# Editing a minibinder against phosphoribosylanthranilate isomerase

The target is phosphoribosylanthranilate isomerase from an Oscillospiraceae bacterium, possibly just one domain of it.

Target sequence: MKKRMFFENAELLYDRFEIIPLMYGSLGLEYITDEDLNADDIDILIPEVFVAERWNEFKRFLMSEGYILFDEHEHTFEKNGILYSYASIEELKSFAEIELSEIKQICFNSIKFGVLSLEQYLKVYNASAKDGYRITVREKKDNDKIAFIKKRLKIKN

The starting design is a 74-residue minibinder that meets the target with two helices.

Starting sequence: NELQAEYARLIAEFKELDEQAEALKSRLRQMIRSGNYDEAEYQRILQQYQGKKDKAFNLEKQIKEVQKQIEAQQ

The predicted pose of the binder on its target:
Amino acid sequence: MKKRMFFENAELLYDRFEIIPLMYGSLGLEYITDEDLNADDIDILIPEVFVAERWNEFKRFLMSEGYILFDEHEHTFEKNGILYSYASIEELKSFAEIELSEIKQICFNSIKFGVLSLEQYLKVYNASAKDGYRITVREKKDNDKIAFIKKRLKIKN
Amino acid sequence: NELQAEYARLIAEFKELDEQAEALKSRLRQMIRSGNYDEAEYQRILQQYQGKKDKAFNLEKQIKEVQKQIEAQQ
């Protein structure tokens, strides 16, 4: 049911800020593969301005909608037992060599949102695995995701 | 050299903080999912978690600065 919770959040963001959010992380990967990856969190990419110069405005709006601030540094909120984390969509270019124009938009039940392809997810996880200090801290999880994606891509060949 | 040793020390501290924060996060998520928890205890653990994240954030800045200095020497 986390996809429904994403769609509710996406509607709020569009109605208030005209944001078309990207369904990111494990939930986005679940969506495009139709696999149960045990996604626990809702990871969302939005325009950088909302996690930078307009962060206080964005934060106040979410709190007014019943989201509880969980982690200010990771821009994470809690609502109904689910964590929502927000990050910059613009960072995809420098981090993973993904242009914003390459990101697919989907409309489902009048909700517009973005998704990454399997190839784009591979770029993301490869970039994450190469992050200096994160290599020493998070390498196992990233490598598992890379292996999963590579296996799916070979089957599609 | 001294920068490499400092970098290794900072990484070890960050890893310990990250592990501690993840354990607290897991406790918080279990409490919420159970639907039967003391609100005061939840807020206490949340404050501990947020404190760990603040420390990790500051440590991450130090790590990035030392990494930058190491790269400038090479």

The site on the target spans strands (Leu69, Phe70, Asp71, Glu78, Leu83), helices (His73, Glu74, Thr136) and loops (Asp40, Asp41, Gly81, Tyr133, Arg134). Every structure and outcome here is a model's prediction, not a laboratory result. Each step edits the best binder so far, called the template, and is judged against it.

## Step 1: Arg29→Ile

In the binder's first helix, Arg29 forms a salt bridge with the target's Asp41 and rests against Asp40 and Leu83. Would isoleucine hurt the binder's grip?

No, predicted binding holds steady, and the template stays. Ile29 keeps only the Leu83 contact, so nonpolar packing may offset the lost charge pair.

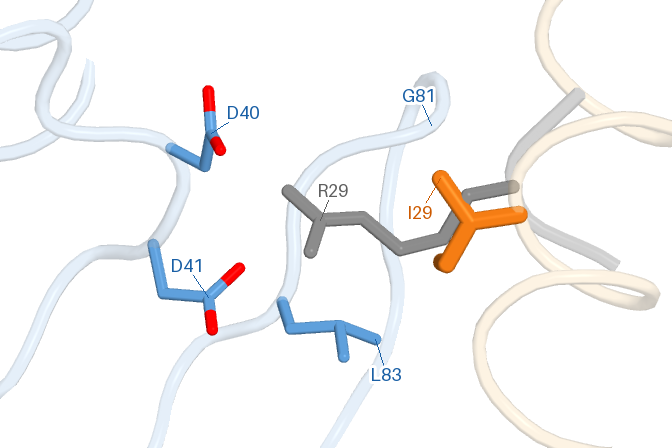
Arg29→Ile near the target's Asp40, Asp41, Gly81 and Leu83, with the old side chain gray, the new one orange and target residues blue. Dashes in these pictures mark polar contacts in a single prediction; only those that persist from model to model count as bonds in the text.

## Step 2: Tyr49→His and Phe57→Ser

In the second helix, Tyr49 lies against the target's Phe70 and hydrogen-bonds to Asp71, while Phe57 covers His73. Variant and template bind about equally: true or false?

False; the variant is predicted to bind worse. His49 touches both partners without the hydrogen bond, and Ser57 hardly reaches His73. Either loss could outweigh a new salt bridge from the binder's Lys53 to the target's Glu74.

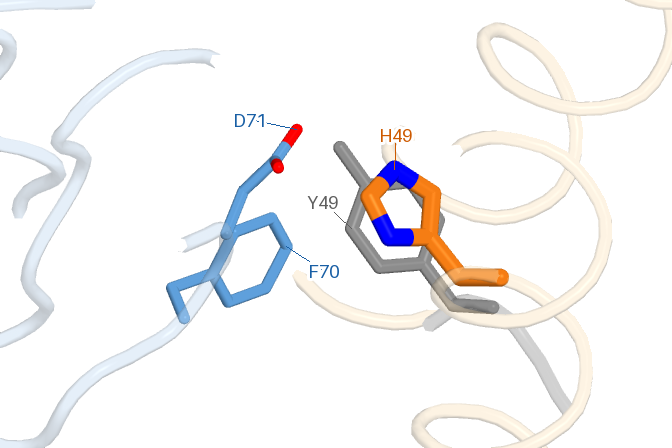
Tyr49→His with the target's Phe70 and Asp71.

## Step 3: Glu60→Asp

The binder's Glu60, in the second helix, leans on the target's Tyr133 and hydrogen-bonds to it. Does aspartate compromise binding?

It doesn't; it strengthens predicted binding, and this variant becomes the template. Asp60 keeps the hydrogen bond without the packing. A shorter side chain may lose less freedom in forming that bond.

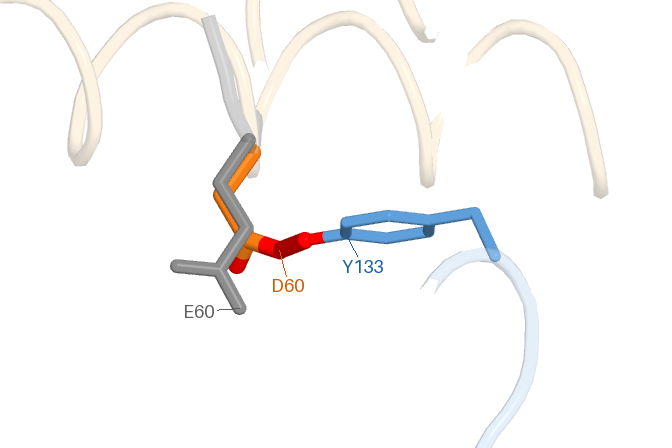
Glu60→Asp with the target's Tyr133.

## Step 4: Arg33→Ile and Phe57→Leu

Arg33, in the first helix, grazes the target's Asp40, and Phe57 covers His73. Would these edits hurt the grip?

Yes, predicted binding falls sharply. The model cannot place this binder reliably, so neither edit can be singled out.

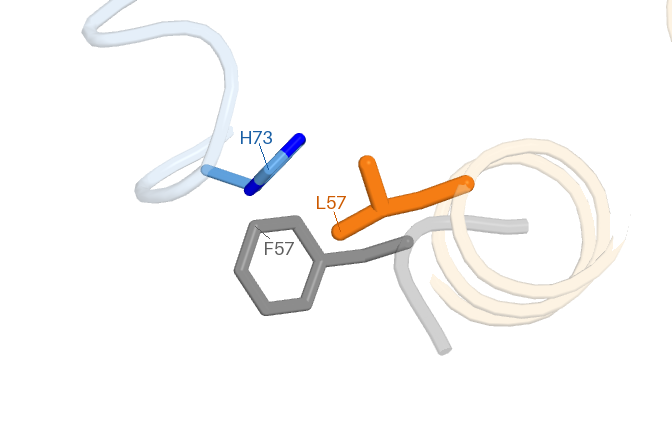
Phe57→Leu with the target's His73.

## Step 5: Leu46→Ala and Ile63→Thr

In the second helix, Leu46 rests on the target's Phe70 and Ile63 on Tyr133. Is it true that the variant binds about as well as the template?

No, it is predicted to bind far worse. Neither smaller residue holds a steady contact, and the binder's Gln50 loses its hydrogen bond to the Phe70 backbone. The first helix gains contacts at the target's Thr136 and Val137, which apparently cannot replace the packing on those rings.

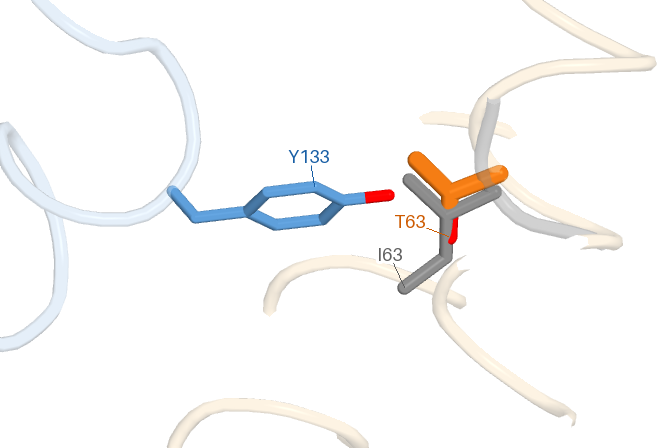
Ile63→Thr with the target's Tyr133.

## Step 6: Lys53→Gln

Lys53, in the second helix, lies along the target's Asp71 and forms a salt bridge with it. Does glutamine compromise binding?

No, predicted binding is intact, and the template stays. Gln53 still lies against Asp71 and hydrogen-bonds to it, suggesting that a neutral polar partner suffices.

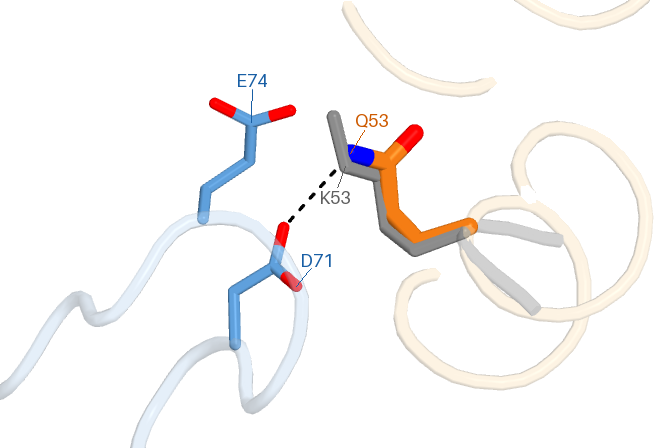
Lys53→Gln with the target's Asp71 and Glu74.

## Step 7: Lys25→Asp

In the first helix, Lys25 pairs with the target's Asp41 and lies across Phe70 and Leu83. Would aspartate hurt the grip?

Yes, it is expected to weaken binding. Asp25 loses the salt bridge and only skims the nonpolar pair. It is probably too short, and its charge suits an acidic neighborhood poorly.

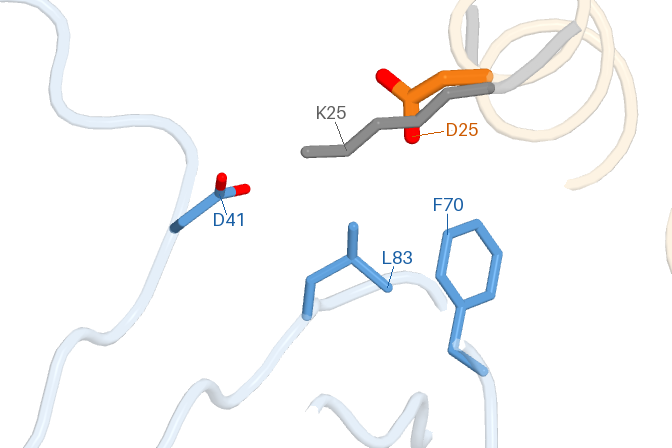
Lys25→Asp with the target's Asp41, Phe70 and Leu83.

## Step 8: Leu46→Val

The binder's Leu46 sits against the target's Phe70. With valine there, binding stays about equal: true or false?

False; modelled binding is worse. Val46 scarcely meets the ring, and the binder's Ile32 loses contact with the target's Glu78. Being one carbon smaller, valine likely leaves a gap.

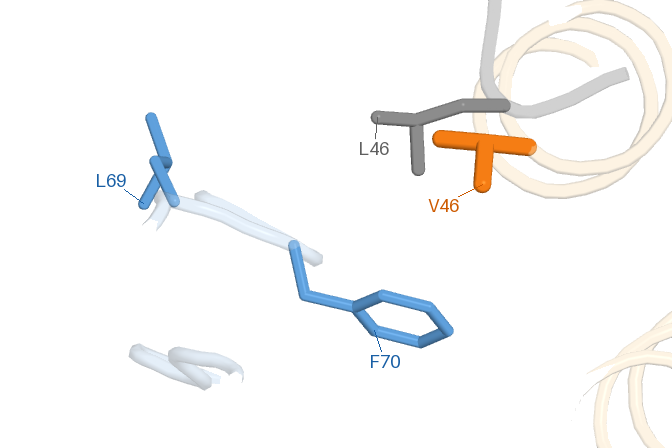
Leu46→Val with the target's Leu69 and Phe70.

## Step 9: Gln50→Met

Gln50, in the second helix, hydrogen-bonds to the backbone of the target's Phe70. Does methionine compromise binding?

Yes, the prediction is weaker binding. Met50 settles against the target's Asp71 but cannot replace the amide's hydrogen bond, which probably helps anchor this helix to the strand.

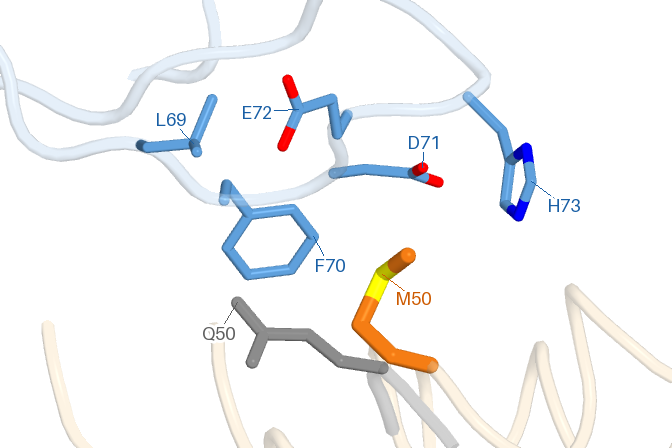
Gln50→Met with the target's Leu69, Phe70, Asp71, Glu72 and His73.

## Step 10: Leu46→Pro

The template's Leu46 contacts the target's Phe70. Would proline hurt the grip?

Yes, predicted binding is far weaker, and no dependable arrangement of the complex emerges. Proline has less reach and no backbone amide hydrogen, so it may distort the helix as well as uncover Phe70.

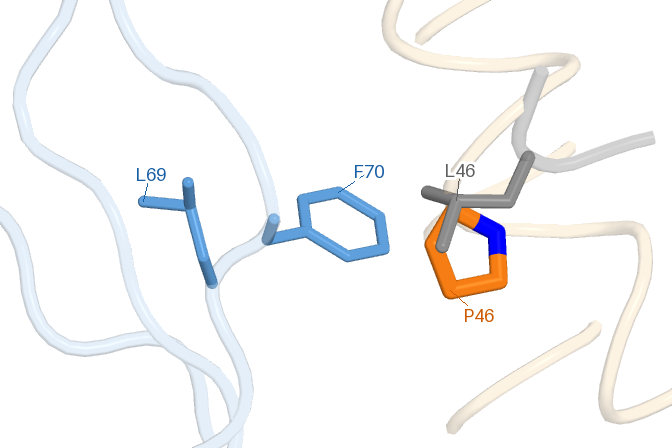
Leu46→Pro with the target's Leu69 and Phe70.

## Step 11: Arg29→His and Tyr49→Leu

The binder's Arg29 hydrogen-bonds to the target's Asp40 backbone and pairs with Asp41, while Tyr49 lies against Phe70. Do variant and template bind about equally?

No, the variant is predicted to bind far worse. Its placement is too uncertain for contacts to explain the result or apportion it between the edits.

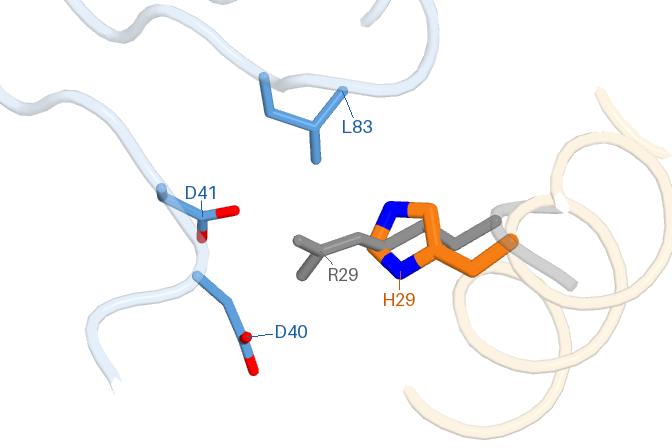
Arg29→His, laid onto the earlier design's pose, with the target's Asp40, Asp41 and Leu83.

## Step 12: Tyr49→Met and Phe57→Met

The binder's Tyr49 meets the target's Phe70, and Phe57 meets His73. Do methionines here compromise binding?

Yes, severely in the prediction, which finds no trustworthy pose. Flexible chains may be poor substitutes for flat rings, though the two edits cannot be separated.

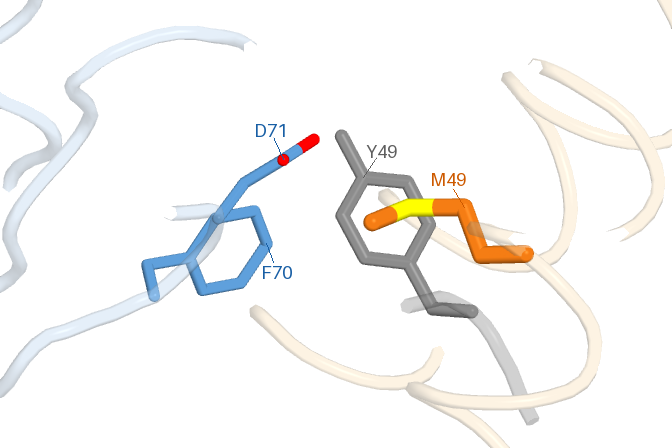
Tyr49→Met with the target's Phe70 and Asp71.

## Step 13: Ile32→Leu

Ile32, in the first helix, nestles against the target's Glu78 and Gly81. Would leucine hurt the grip?

No, it improves predicted binding, giving a new template. Leu32 keeps both partners. The binder's Arg29 trades its backbone hydrogen bond at the target's Asp40 for a salt bridge, and its Asp18 reaches the target's Ile135. Leucine favors helices more than isoleucine does and may seat this one better.

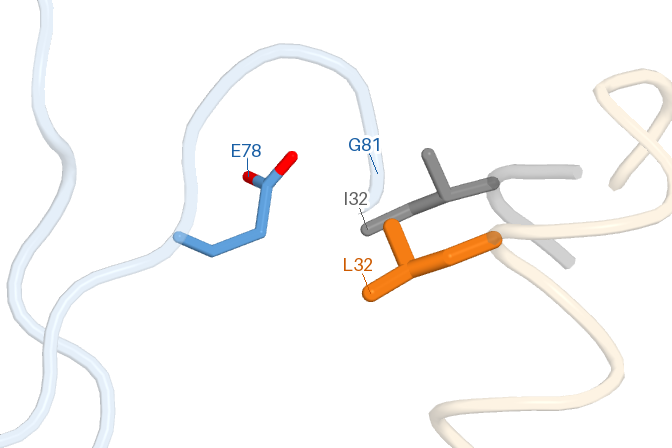
Ile32→Leu with the target's Glu78 and Gly81.

## Step 14: Arg29→Lys and Leu46→Ile

The binder's Arg29 now forms salt bridges with the target's Asp40 and Asp41, and Leu46 rests on Phe70. The variant binds about as well as the template: true or false?

False; it is predicted to bind better and becomes the template. Lys29 keeps the salt bridges and adds contact with the target's Leu83, while Ile46 stays on Phe70. The added packing may help, but neither edit is tested alone.

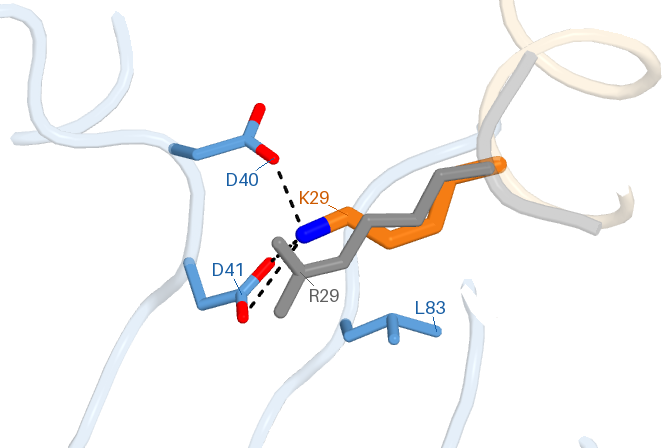
Arg29→Lys with the target's Asp40, Asp41 and Leu83.

## Step 15: Lys53→Val and Phe57→Trp

The binder's Lys53 pairs with the target's Asp71 and Glu74, and Phe57 covers His73. Do these edits compromise binding?

Yes, computed binding drops steeply. Both new residues contact His73, and the salt bridges at position 53 disappear. Unlike glutamine, valine offers Asp71 no polar partner, though tryptophan's bulk could also be responsible.

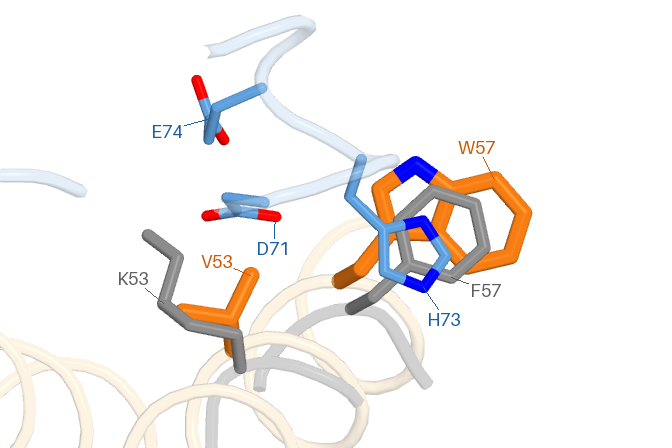
Lys53→Val and Phe57→Trp with the target's Asp71, His73 and Glu74.

## Step 16: Lys64→Gln

Lys64, in the second helix, has no lasting contact with the target. Would glutamine hurt the grip?

No, binding is expected to hold steady, and the template stays. Gln64 just brushes the target's Tyr133 and Arg134, probably too lightly to matter.

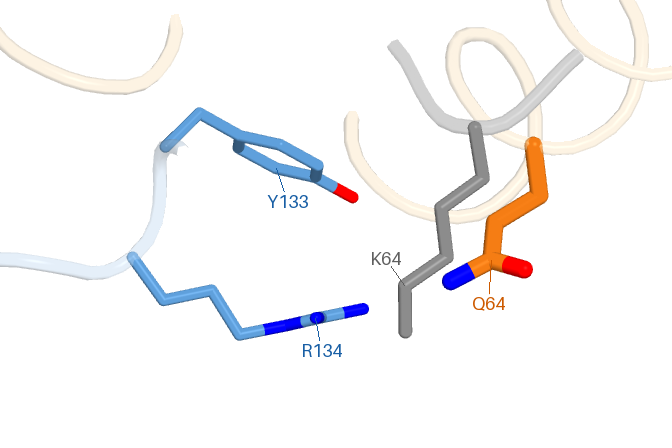
Lys64→Gln with the target's Tyr133 and Arg134.

## Step 17: Leu17→Gln and Lys64→Gln

Neither Leu17, in the first helix, nor Lys64 touches the target consistently. Variant and template bind about equally: true or false?

True in the prediction, so the template is unchanged. Gln17 stays clear of the target and Gln64 again skims it, suggesting that both positions are peripheral.

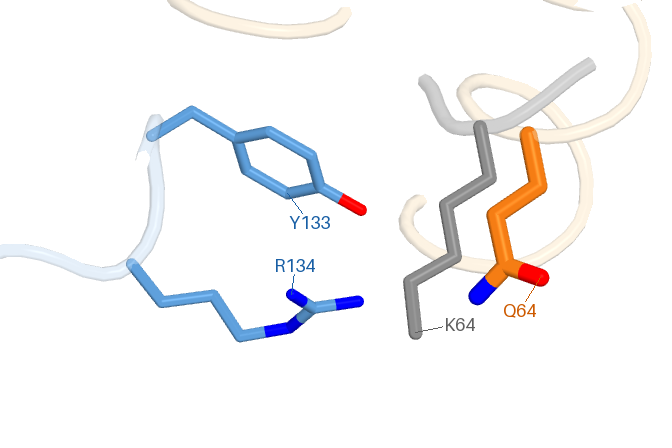
Lys64→Gln with the target's Tyr133 and Arg134.

## Step 18: Tyr42→Ile

Tyr42, in the second helix, makes only glancing contact with the target's Phe70. Does isoleucine compromise binding?

Yes, predicted binding is far worse. Ile42 has no steady target contact, and the binder's Leu32 leaves the target's Gly81, although other contacts form. These shifts hardly explain so large a drop; the tyrosine may support the binder's own fold.

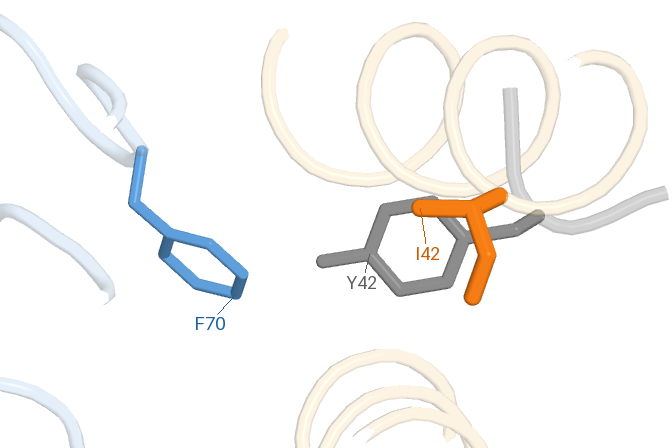
Tyr42→Ile with the target's Phe70.

## Step 19: Lys29→Asn

The binder's Lys29 pairs with the target's Asp40 and Asp41 and lies against Leu83. Would asparagine hurt the grip?

Yes, it weakens modelled binding. Asn29 loses the salt bridges and scarcely reaches Leu83. Isoleucine, tolerated in an earlier template, at least kept that packing, so losing both features may be what costs.

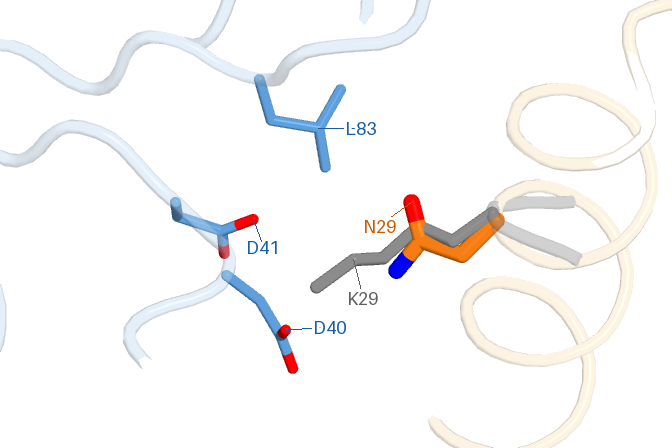
Lys29→Asn with the target's Asp40, Asp41 and Leu83.

## The resulting design

The best design comes from step 14 and carries Glu60→Asp, Ile32→Leu, Arg29→Lys and Leu46→Ile. It is predicted to bind far better than the start, with a confidently modelled interface.

Final sequence: NELQAEYARLIAEFKELDEQAEALKSRLKQMLRSGNYDEAEYQRIIQQYQGKKDKAFNLDKQIKEVQKQIEAQQ

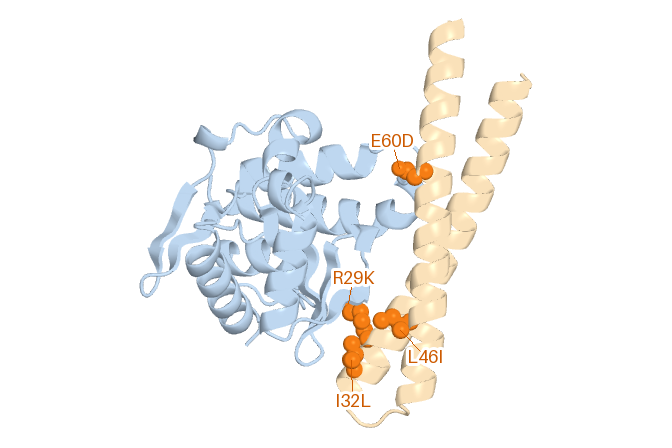
The whole final complex, with the target pale blue, the binder pale orange and side chains that differ from the start as orange spheres.

## What this target wants

The predictions favor a well-covered Phe70 on the target, surrounded by the binder's Lys25, Leu28, Tyr49 and a leucine or isoleucine at 46. They also favor Gln50 bonding to that strand's backbone and Leu32 against the target's Glu78 and Gly81.

The target's acidic residues suit long, positive side chains at binder positions 25, 29 and 53, although isoleucine at 29 and glutamine at 53 are tolerated. The target's Tyr133 is best met by Asp60, which in the final model also pairs with the target's Arg134, amid nonpolar contacts from the binder's Ile11, Phe14 and Ile63. Binder positions 17 and 64 accept glutamine.

The predictions disfavor aspartate at 25, asparagine at 29, isoleucine at 42, smaller residues or proline at 46, and methionine at 50. Keeping Tyr49, Phe57 and Ile63 also looks prudent: every variant that replaces one fares worse, though always alongside another edit.